# Nanobody contacts on an Arthrobacter nuclear transport factor 2 family protein

A protein surface that mixes small hydrophobic side chains with charged groups and exposed backbone poses a chemical problem: a binder must cover the nonpolar patches while replacing the hydrogen bonds to water that it displaces. Here a 114-residue nanobody faced such a site on a nuclear transport factor 2 family protein from Arthrobacter. All structures and outcomes were predicted computationally, and none was tested by experiment.

Target sequence: MIALTEPAGCGNAPRQLVIRDLVLALAEVDGPRLRELLDEEVRWDLAGAGMIEGISQLTGRLSGQGDVAAIELASILTHGREGSADGVLAFRNGRRQAFCHVLRFASTVKTAKVTEMRSYLVDLPG

Starting nanobody: QVQLVESGGGLVQAGGSLRLSCAASGSTLSDHVPGWYRQAPGKQRELVAAISSDGDTNYADSVKGRFTLSRDNAKNTVYLQMNSLKPEDTAVYYCNVLSPLDYWGQGTQVTVSS

Modelled complex:
């Protein structure tokens, strides 16, 4: 169970709920949920680590991140086929990581999957 | 911006109890994920417990069943009830909100003697 806090008004925008769910699925490494949200051939540009292609490679990389215990979502923004989320993850071992994900959806249809994700992950000092 | 004040630490015999409090000012704790962390000398800081606005909690495996995190939104305060204390629980305990602005309290010492 991950303790989650989200920005006010997030539940009023369907695309923002999708992005919230994606942040949770990434933190949990929830393969089935990730396949619902991400295109099978999603391109993940992880700043400083390179391009990761496809859900299998993405979940493989996420499996090494550590156990996430809590998420504070600071903001979720949407515009057209693009969206973003930023916030902080707390891991069970006490590490904290600021994140920003910038997303591109396949279309403006609300069920469209994410085809591109750029992520900036910054370890916060202890 | 946000100020956090911990209290309730002290010296206690193994098997005893303490209750830690974290009072916030400058922001509402329900807008954040407040939590307790601890750090013993020479060890890494670890997350002890965190709580969401919905009341969902996450505990470190080493404290499950012994520690209880709760909050009082009217007092803008979170509590950590620590029961069945062990010498291994000896540490400085810190209150933190999970925010990019990195708000911490000053810490409160808990010492558990055998």
């Amino acid at each position: 169970m991950i303790a989650l806090t989200e920005p006010a008004g997030c539940g009023n925008a369907p695309r923002q709920l999708v992005i919230r769910d994606l942040v949770l699925a990434l933190a949990e490494v929830d393969g089935p949920r990730l396949r619902e949200l991400l295109d099978e051939e999603v391109r993940w540009d992880l700043a400083g680590a390179g391009m990761i292609e496809g859900i299998s490679q993405l979940t493989g990389r996420l499996s090494g991140q550590g156990d996430v215990a809590a998420i504070e979502l600071a903001s979720i923004l949407t515009h057209g086929r693009e969206g973003s989320a930023d916030g902080v993850l707390a891991f069970r071992n006490g590490r904290r990581q600021a994140f920003c994900h910038v997303l591109r959806f396949a279309s403006t249809v609300k069920t469209a999957k994410v085809t591109e994700m750029r992520s900036y992950l910054v370890d916060l000092p202890g | 911006q946000v100020q956090l004040v911990e209290s309730g630490g002290g010296l206690v015999q193994a098997g005893g109890s303490l209750r830690l409090s974290c009072a916030a000012s400058g922001s509402t704790l329900s807008d954040h994920v407040p939590g307790w962390y601890r750090q013993a000398p020479g060890k890494q800081r670890e997350l002890v417990a965190a709580i969401s606005s919905d009341g969902d909690t996450n505990y470190a495996d080493s404290v499950k069943g012994r520690f209880t995190l709760s909050r009082d939104n009217a007092k803008n305060t979170v509590y950590l009830q620590m029961n069945s204390l062990k010498p291994e629980d000896t540490a400085v305990y810190y209150c933190n909100v999970l925010s990019p602005l990195d708000y911490w309290g000053q810490g409160t010492q808990v010492t558990v003697s055998s």

Residues are numbered sequentially along each chain, without an antibody numbering scheme. Each trial mutated the reference, meaning the best design up to that point, and mutations were carried forward only where stated.

## CDR2 and the target's N-terminal segment

Trial 1 changed Ser53 to Arg in CDR2, where the serine had only grazed target Leu4 and Thr5. Predicted binding was greatly improved, and the variant became the reference. Arg53 lay against target Thr5, hydrogen-bonded to it through its own backbone, and also bonded to the backbone of target Glu6. These additions probably outweighed the loss of a backbone hydrogen bond from binder Val33 to target Glu72.

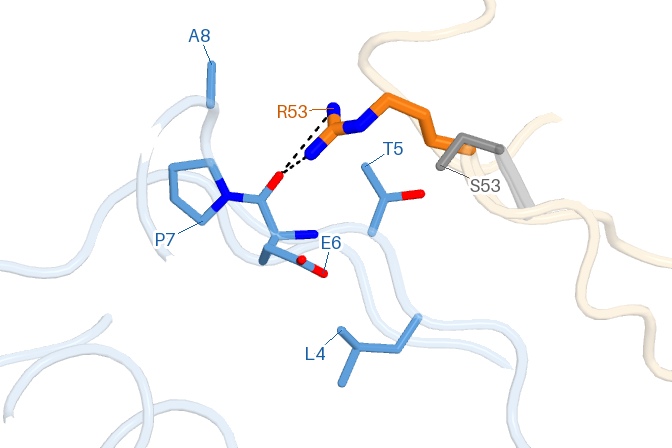
Ser53 to Arg is shown with the old side chain in gray, the new one in orange, and target Leu4 through Ala8 in blue. These views use one predicted model apiece and draw its polar contacts as dashes; only those that persist from model to model count as bonds in the text.

Trial 2 changed Asn58 to Asp. The asparagine had touched target Ala69 and hydrogen-bonded to target Arg92 and the Met1 backbone. The computed verdict was strongly detrimental. Asp58 formed a salt bridge with Arg92 but lost the Met1 bond, suggesting that charge pairing could not replace the amide's ability to donate a hydrogen bond.

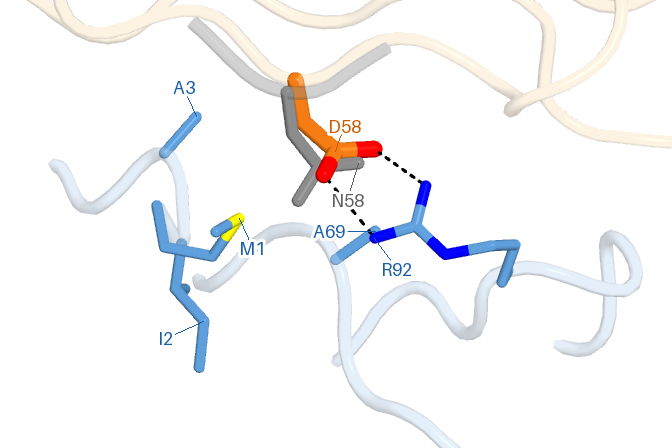
Asn58 to Asp is shown with target Met1, Ala69 and Arg92.

## CDR2, CDR3 and the target's strands

Trial 3 combined Ser52 to Glu with Asp102 to Gly. Ser52 had rested against target Ala3 and Leu4, while Asp102 in CDR3 had formed a salt bridge with target Arg96. With both applied, binding was predicted to fall sharply. The variant could not be placed reliably on the target, so contacts offered no explanation.

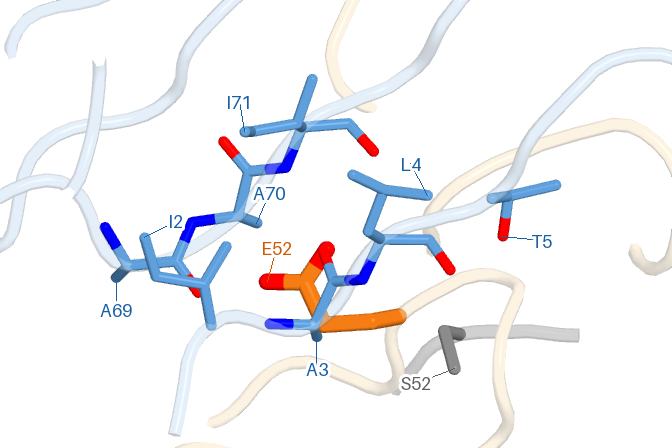
Ser52 to Glu is overlaid on the earlier design's pose near target Ala3 and Leu4.

Trial 4 changed Ser99 to Thr and Asp102 to Trp. Ser99 had lightly touched target Glu72, Val88 and Leu124, and Asp102 had paired with target Arg96. The variant was expected to bind far worse. It adopted a different pose, with Thr99 bonded to the backbone of target Gly64 and Trp102 against target Leu46, Ala49 and Arg61. The pair apparently suited the original site poorly.

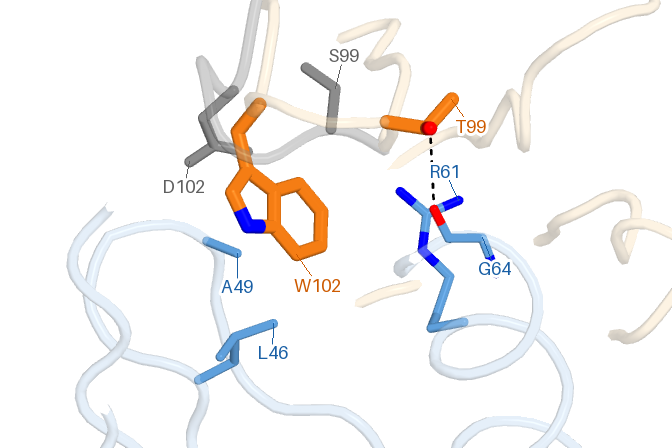
Asp102 to Trp and Ser99 to Thr are shown with target Leu46, Ala49, Arg61 and Gly64, with the old binder overlaid on the new pose.

Trial 5 paired Ile51 to Tyr with Ser99 to Trp. Ile51 had just reached target Ala3, and Ser99 had skimmed target Glu72, Val88 and Leu124. Modeling suggested much looser binding than for the reference. No dependable pose emerged. Crowding by either aromatic ring was a possible cause.

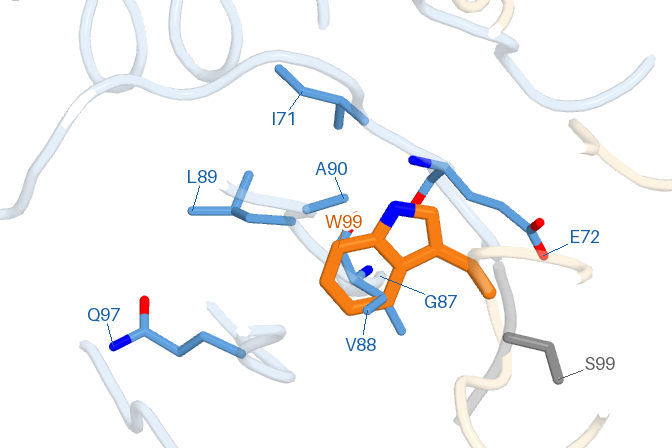
Ser99 to Trp is overlaid on the earlier design's pose near target Glu72, Val88 and Ala90.

Trial 6 changed Ala50 to Tyr and Pro100 to Ser. Ala50 had brushed target Ala3 and Ala70, and Pro100 had rested on target Val88. The pair greatly weakened predicted binding. Tyr50 met target Ala70 and Ala90, and the Ser100 backbone bonded to target Arg96. However, framework Tyr37 lost contact with target Gly94, and framework Leu47 lost its backbone pairing with target Arg92, perhaps reflecting a costly shift in how the binder sat.

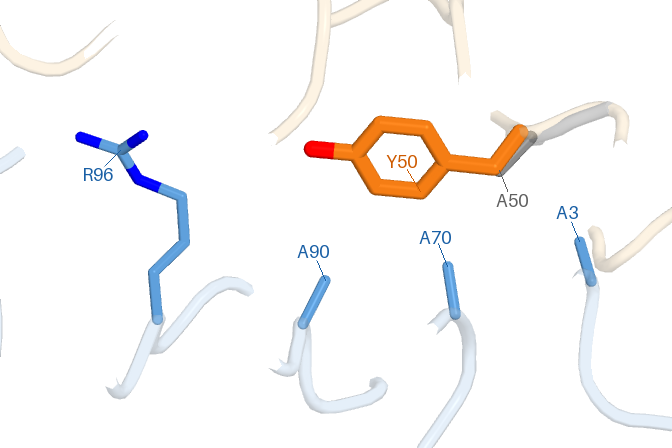
Ala50 to Tyr is shown with target Ala3, Ala70, Ala90 and Arg96.

## Around target Glu72

Trial 7 changed His32 to Gln in CDR1. The histidine had leaned on and hydrogen-bonded to target Glu72, while its backbone bonded to target Thr5. Predicted binding was impaired. Gln32 kept the other contacts but not the Glu72 hydrogen bond, a loss that new bonds from binder Val33 and Asp102 apparently did not offset.

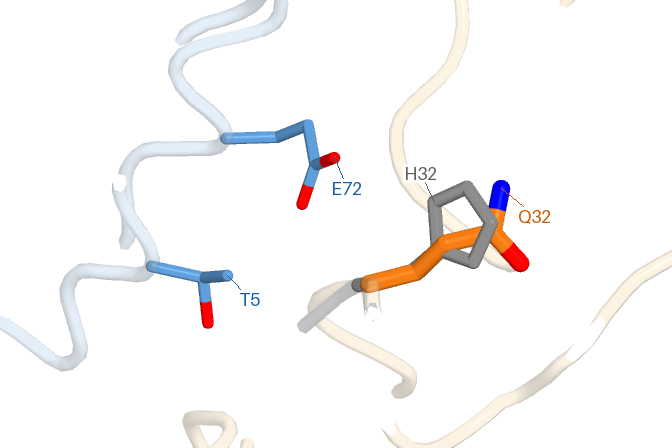
His32 to Gln is shown with target Thr5 and Glu72.

Trial 8 combined Leu98 to Lys with Asp102 to Trp. Leu98 had nestled against target Ala70, Ile71, Glu72, Val88, Leu89 and Ala90, and Asp102 had paired with target Arg96. The prediction was strongly unfavorable, and the pose was uncertain. Burying a lysine charge on this largely nonpolar patch would plausibly be costly, although the tryptophan could also have been responsible.

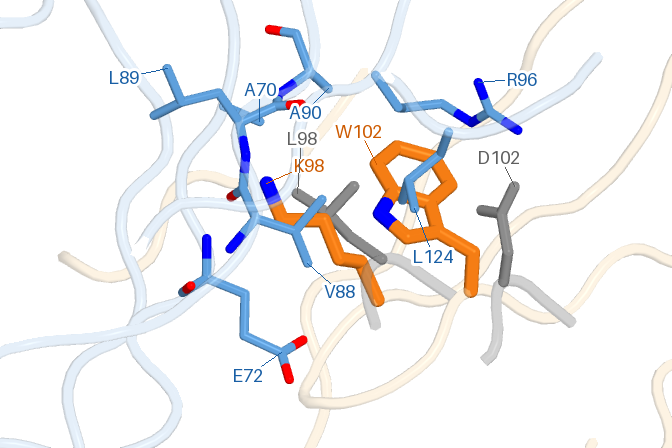
Leu98 to Lys and Asp102 to Trp are overlaid on the earlier design's pose near target Ala70, Val88, Ala90 and Arg96.

## The CDR1 and CDR2 surface

Trial 9 changed Asn58 to Arg, replacing the residue that had linked target Met1, Ala69 and Arg92. With this mutation, computed binding dropped steeply. No reliable complex was obtained, but a long, positive side chain might have been both crowded and repelled beside Arg92.

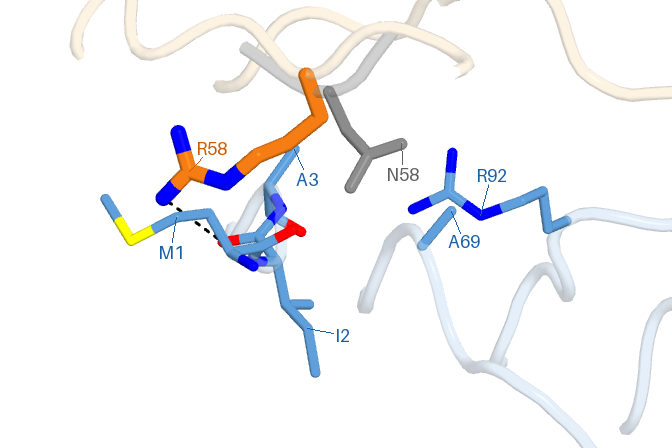
Asn58 to Arg is shown with target Met1, Ala69 and Arg92.

Trial 10 changed Asp31 to His and Arg53 to Tyr. Asp31 had grazed target Thr5 and Glu72, while Arg53 had engaged target Thr5 and the Glu6 backbone. The variant was predicted to bind far worse. His31 remained peripheral, and Tyr53 kept the Thr5 contacts but lacked the Glu6 bond. That loss was a plausible cause, though the mutations were not separated.

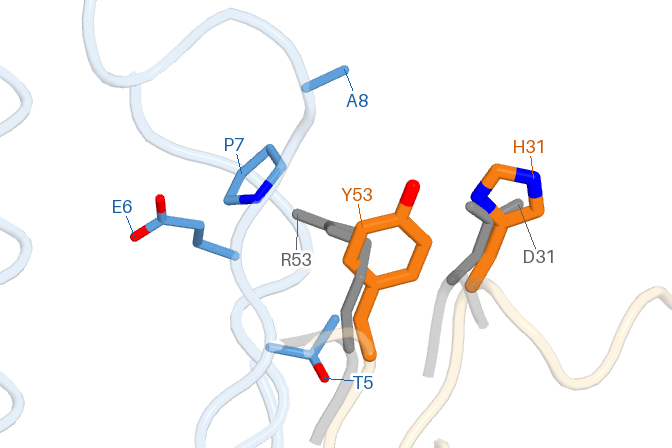
Arg53 to Tyr and Asp31 to His are shown with target Thr5 through Ala8.

Trial 11 changed Arg53 to Val alone, at the same contact with target Thr5 and Glu6. Modeling indicated much looser binding than for the reference. Although no trustworthy pose resulted, the outcome was consistent with a need for a long hydrogen-bond donor, which valine lacks.

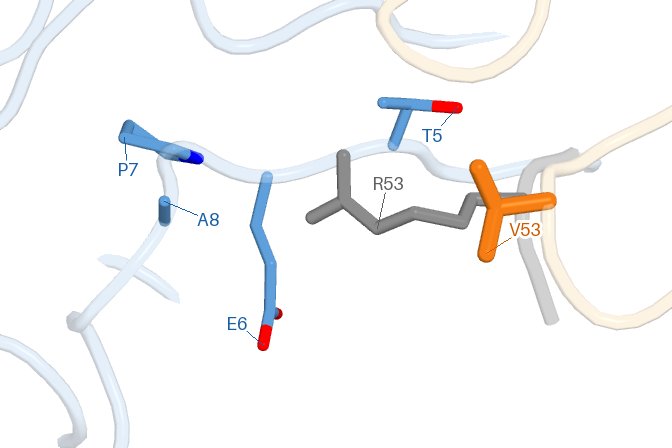
Arg53 to Val is shown with target Thr5 through Ala8.

Trial 12 paired Asp31 to Asn with Tyr59 to Ile. Asp31 had lain at the edge of target Thr5 and Glu72, and the Tyr59 backbone had bonded to target Arg92. The pair strengthened predicted binding, and both mutations entered the reference. Asn31 only brushed Thr5 and Ile59 only brushed Arg92, but binder Val33 regained its backbone bond to Glu72. That bond had also returned in poorer variants, so the contacts did not explain the gain. Removing a negative charge near Glu72 may have helped.

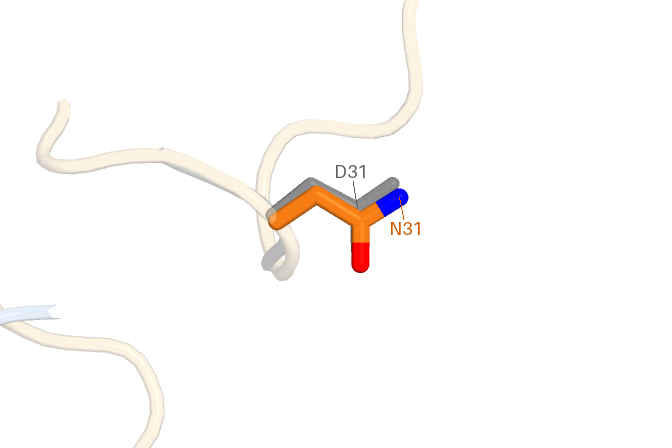
Asp31 to Asn is shown, with no target residue close enough to be drawn.

Trial 13 changed Ile51 to Val, at a position in marginal contact with target Ala3. Binding was impaired in the prediction. Val51 touched Ala3 just as lightly, so the contacts gave no reason. Isoleucine may have supported CDR2 better from within the nanobody.

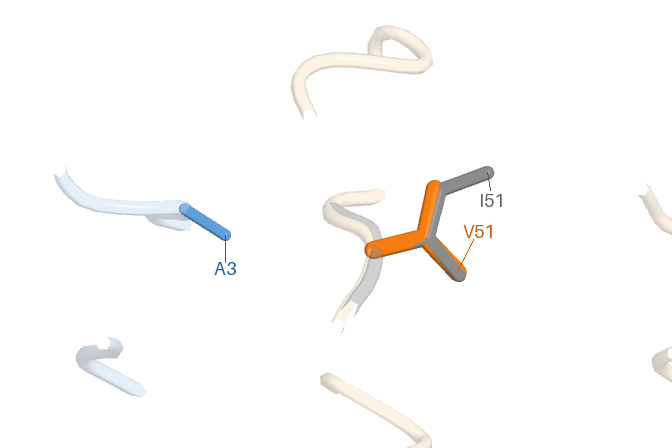
Ile51 to Val is shown with target Ala3.

Trial 14 combined Ile51 to Gly with Val97 to Ile in CDR3. The original residues had skimmed target Ala3 and Glu72, respectively. The computed verdict was detrimental. Both light contacts persisted, but backbone hydrogen bonds from binder His32 to target Thr5 and from binder Leu47 to target Arg92 disappeared. This fitted a supporting role for Ile51 without excluding an effect of Ile97.

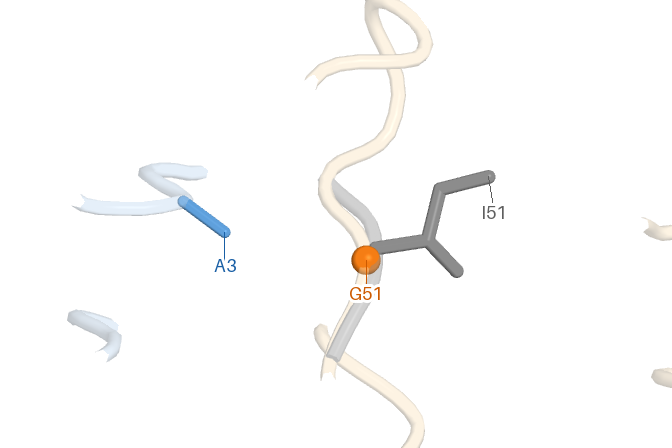
Ile51 to Gly is shown with target Ala3.

## CDR3 near target Val88

Trial 15 changed Pro100 to Asn and Leu101 to Tyr. Pro100 had lain on target Val88, whereas Leu101 had made no lasting target contact. With both applied, predicted binding rose, and the variant became the reference. Tyr101 covered target Val88 and Leu124, the Asn100 backbone bonded to target Arg96, and the binder's Leu98 backbone bonded to target Glu72 and Arg96. Binder Asp102 lost its salt bridge with Arg96. Removing proline may have freed the loop to form hydrogen bonds while tyrosine took over the nonpolar contact.

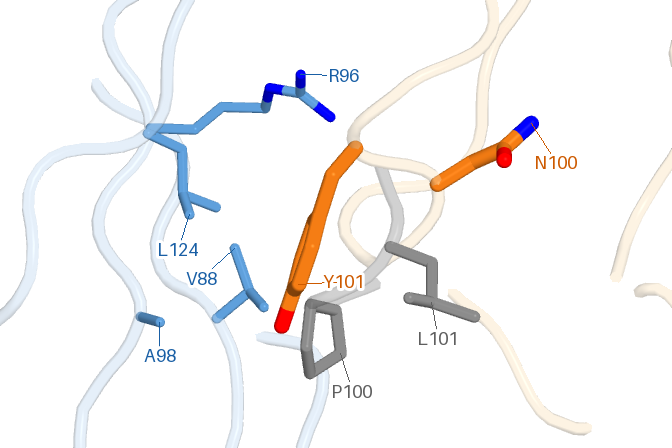
Leu101 to Tyr and Pro100 to Asn are shown with target Val88, Arg96, Ala98 and Leu124.

## Along CDR1 and CDR2

Trial 16 changed Thr28 to Ser, at a CDR1 position without persistent target contact. The variant was expected to bind about equally well and was not retained. Ser28 likewise made no steady contact, so the missing methyl group probably mattered little.

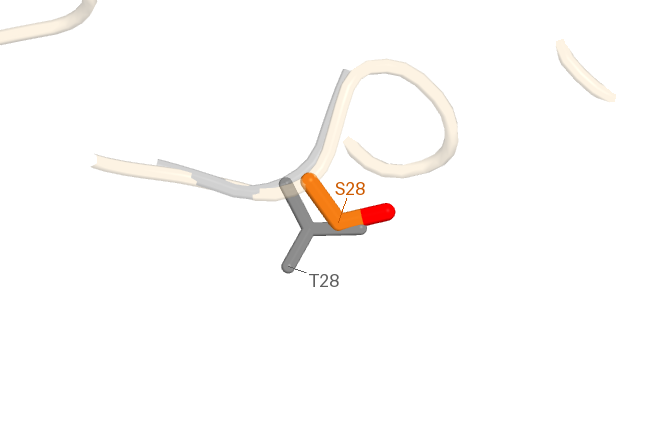
Thr28 to Ser is shown, with no target residue near enough to appear.

Trial 17 paired Asn31 to Gln with Asn58 to Gly. Asn31 had grazed target Thr5 and Glu72, while Asn58 had hydrogen-bonded to target Arg92 and the backbones of Met1 and Ala69. The modeled complex suggested looser binding than for the reference. Gln31 stayed peripheral, and Gly58 made none of the asparagine's hydrogen bonds. Their loss may have outweighed a new salt bridge between binder Arg53 and target Glu6, though neither mutation was tested alone.

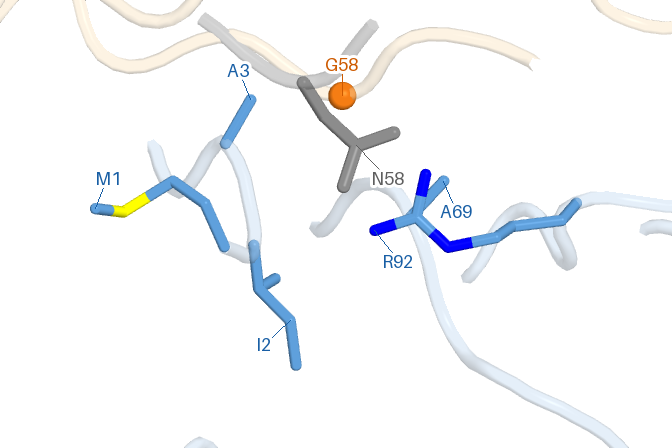
Asn58 to Gly is shown with target Met1, Ala3, Ala69 and Arg92.

## The whole interface

The best design came from trial 15 and carried Asp31 to Asn, Ser53 to Arg, Tyr59 to Ile, Pro100 to Asn and Leu101 to Tyr. Its interface was modeled with confidence, and it was predicted to bind far better than the starting nanobody.

Final sequence: QVQLVESGGGLVQAGGSLRLSCAASGSTLSNHVPGWYRQAPGKQRELVAAISRDGDTNIADSVKGRFTLSRDNAKNTVYLQMNSLKPEDTAVYYCNVLSNYDYWGQGTQVTVSS

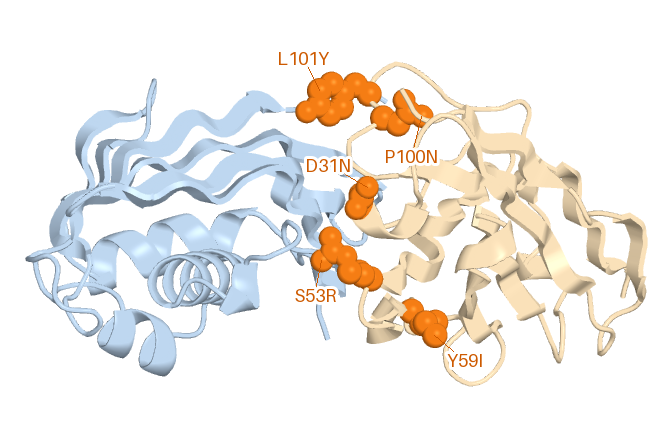
The final complex is shown with the target in pale blue, the binder in pale orange, and side chains that differ from the start as orange spheres.

The predictions favored a binder that surrounded a nonpolar contact with hydrogen bonds, many involving backbone. Binder Leu98 covered the target strands around Ala70 and Val88, and the Asn100 and Tyr101 pair added backbone bonding and an aromatic contact reaching target Leu124. The clearest preferences in the binder were a long donor, arginine, at position 53 for the target's Glu6 backbone, a compact neutral amide at 58 between target Met1 and Arg92, and histidine at 32 for target Glu72. Isoleucine was preferred at binder position 51, and Asn31 and Ile59 were favored as a pair.

The predictions argued against either charge at binder position 58, a short side chain at 53, and trimming Ile51. On the weaker evidence of paired mutations, they also disfavored added bulk at 50, 51, 52 or 99 and lysine at 98. Every pair that replaced binder Asp102 fared poorly, yet the best design kept that residue without its salt bridge, so the predictions did not appear to require the charge pair itself.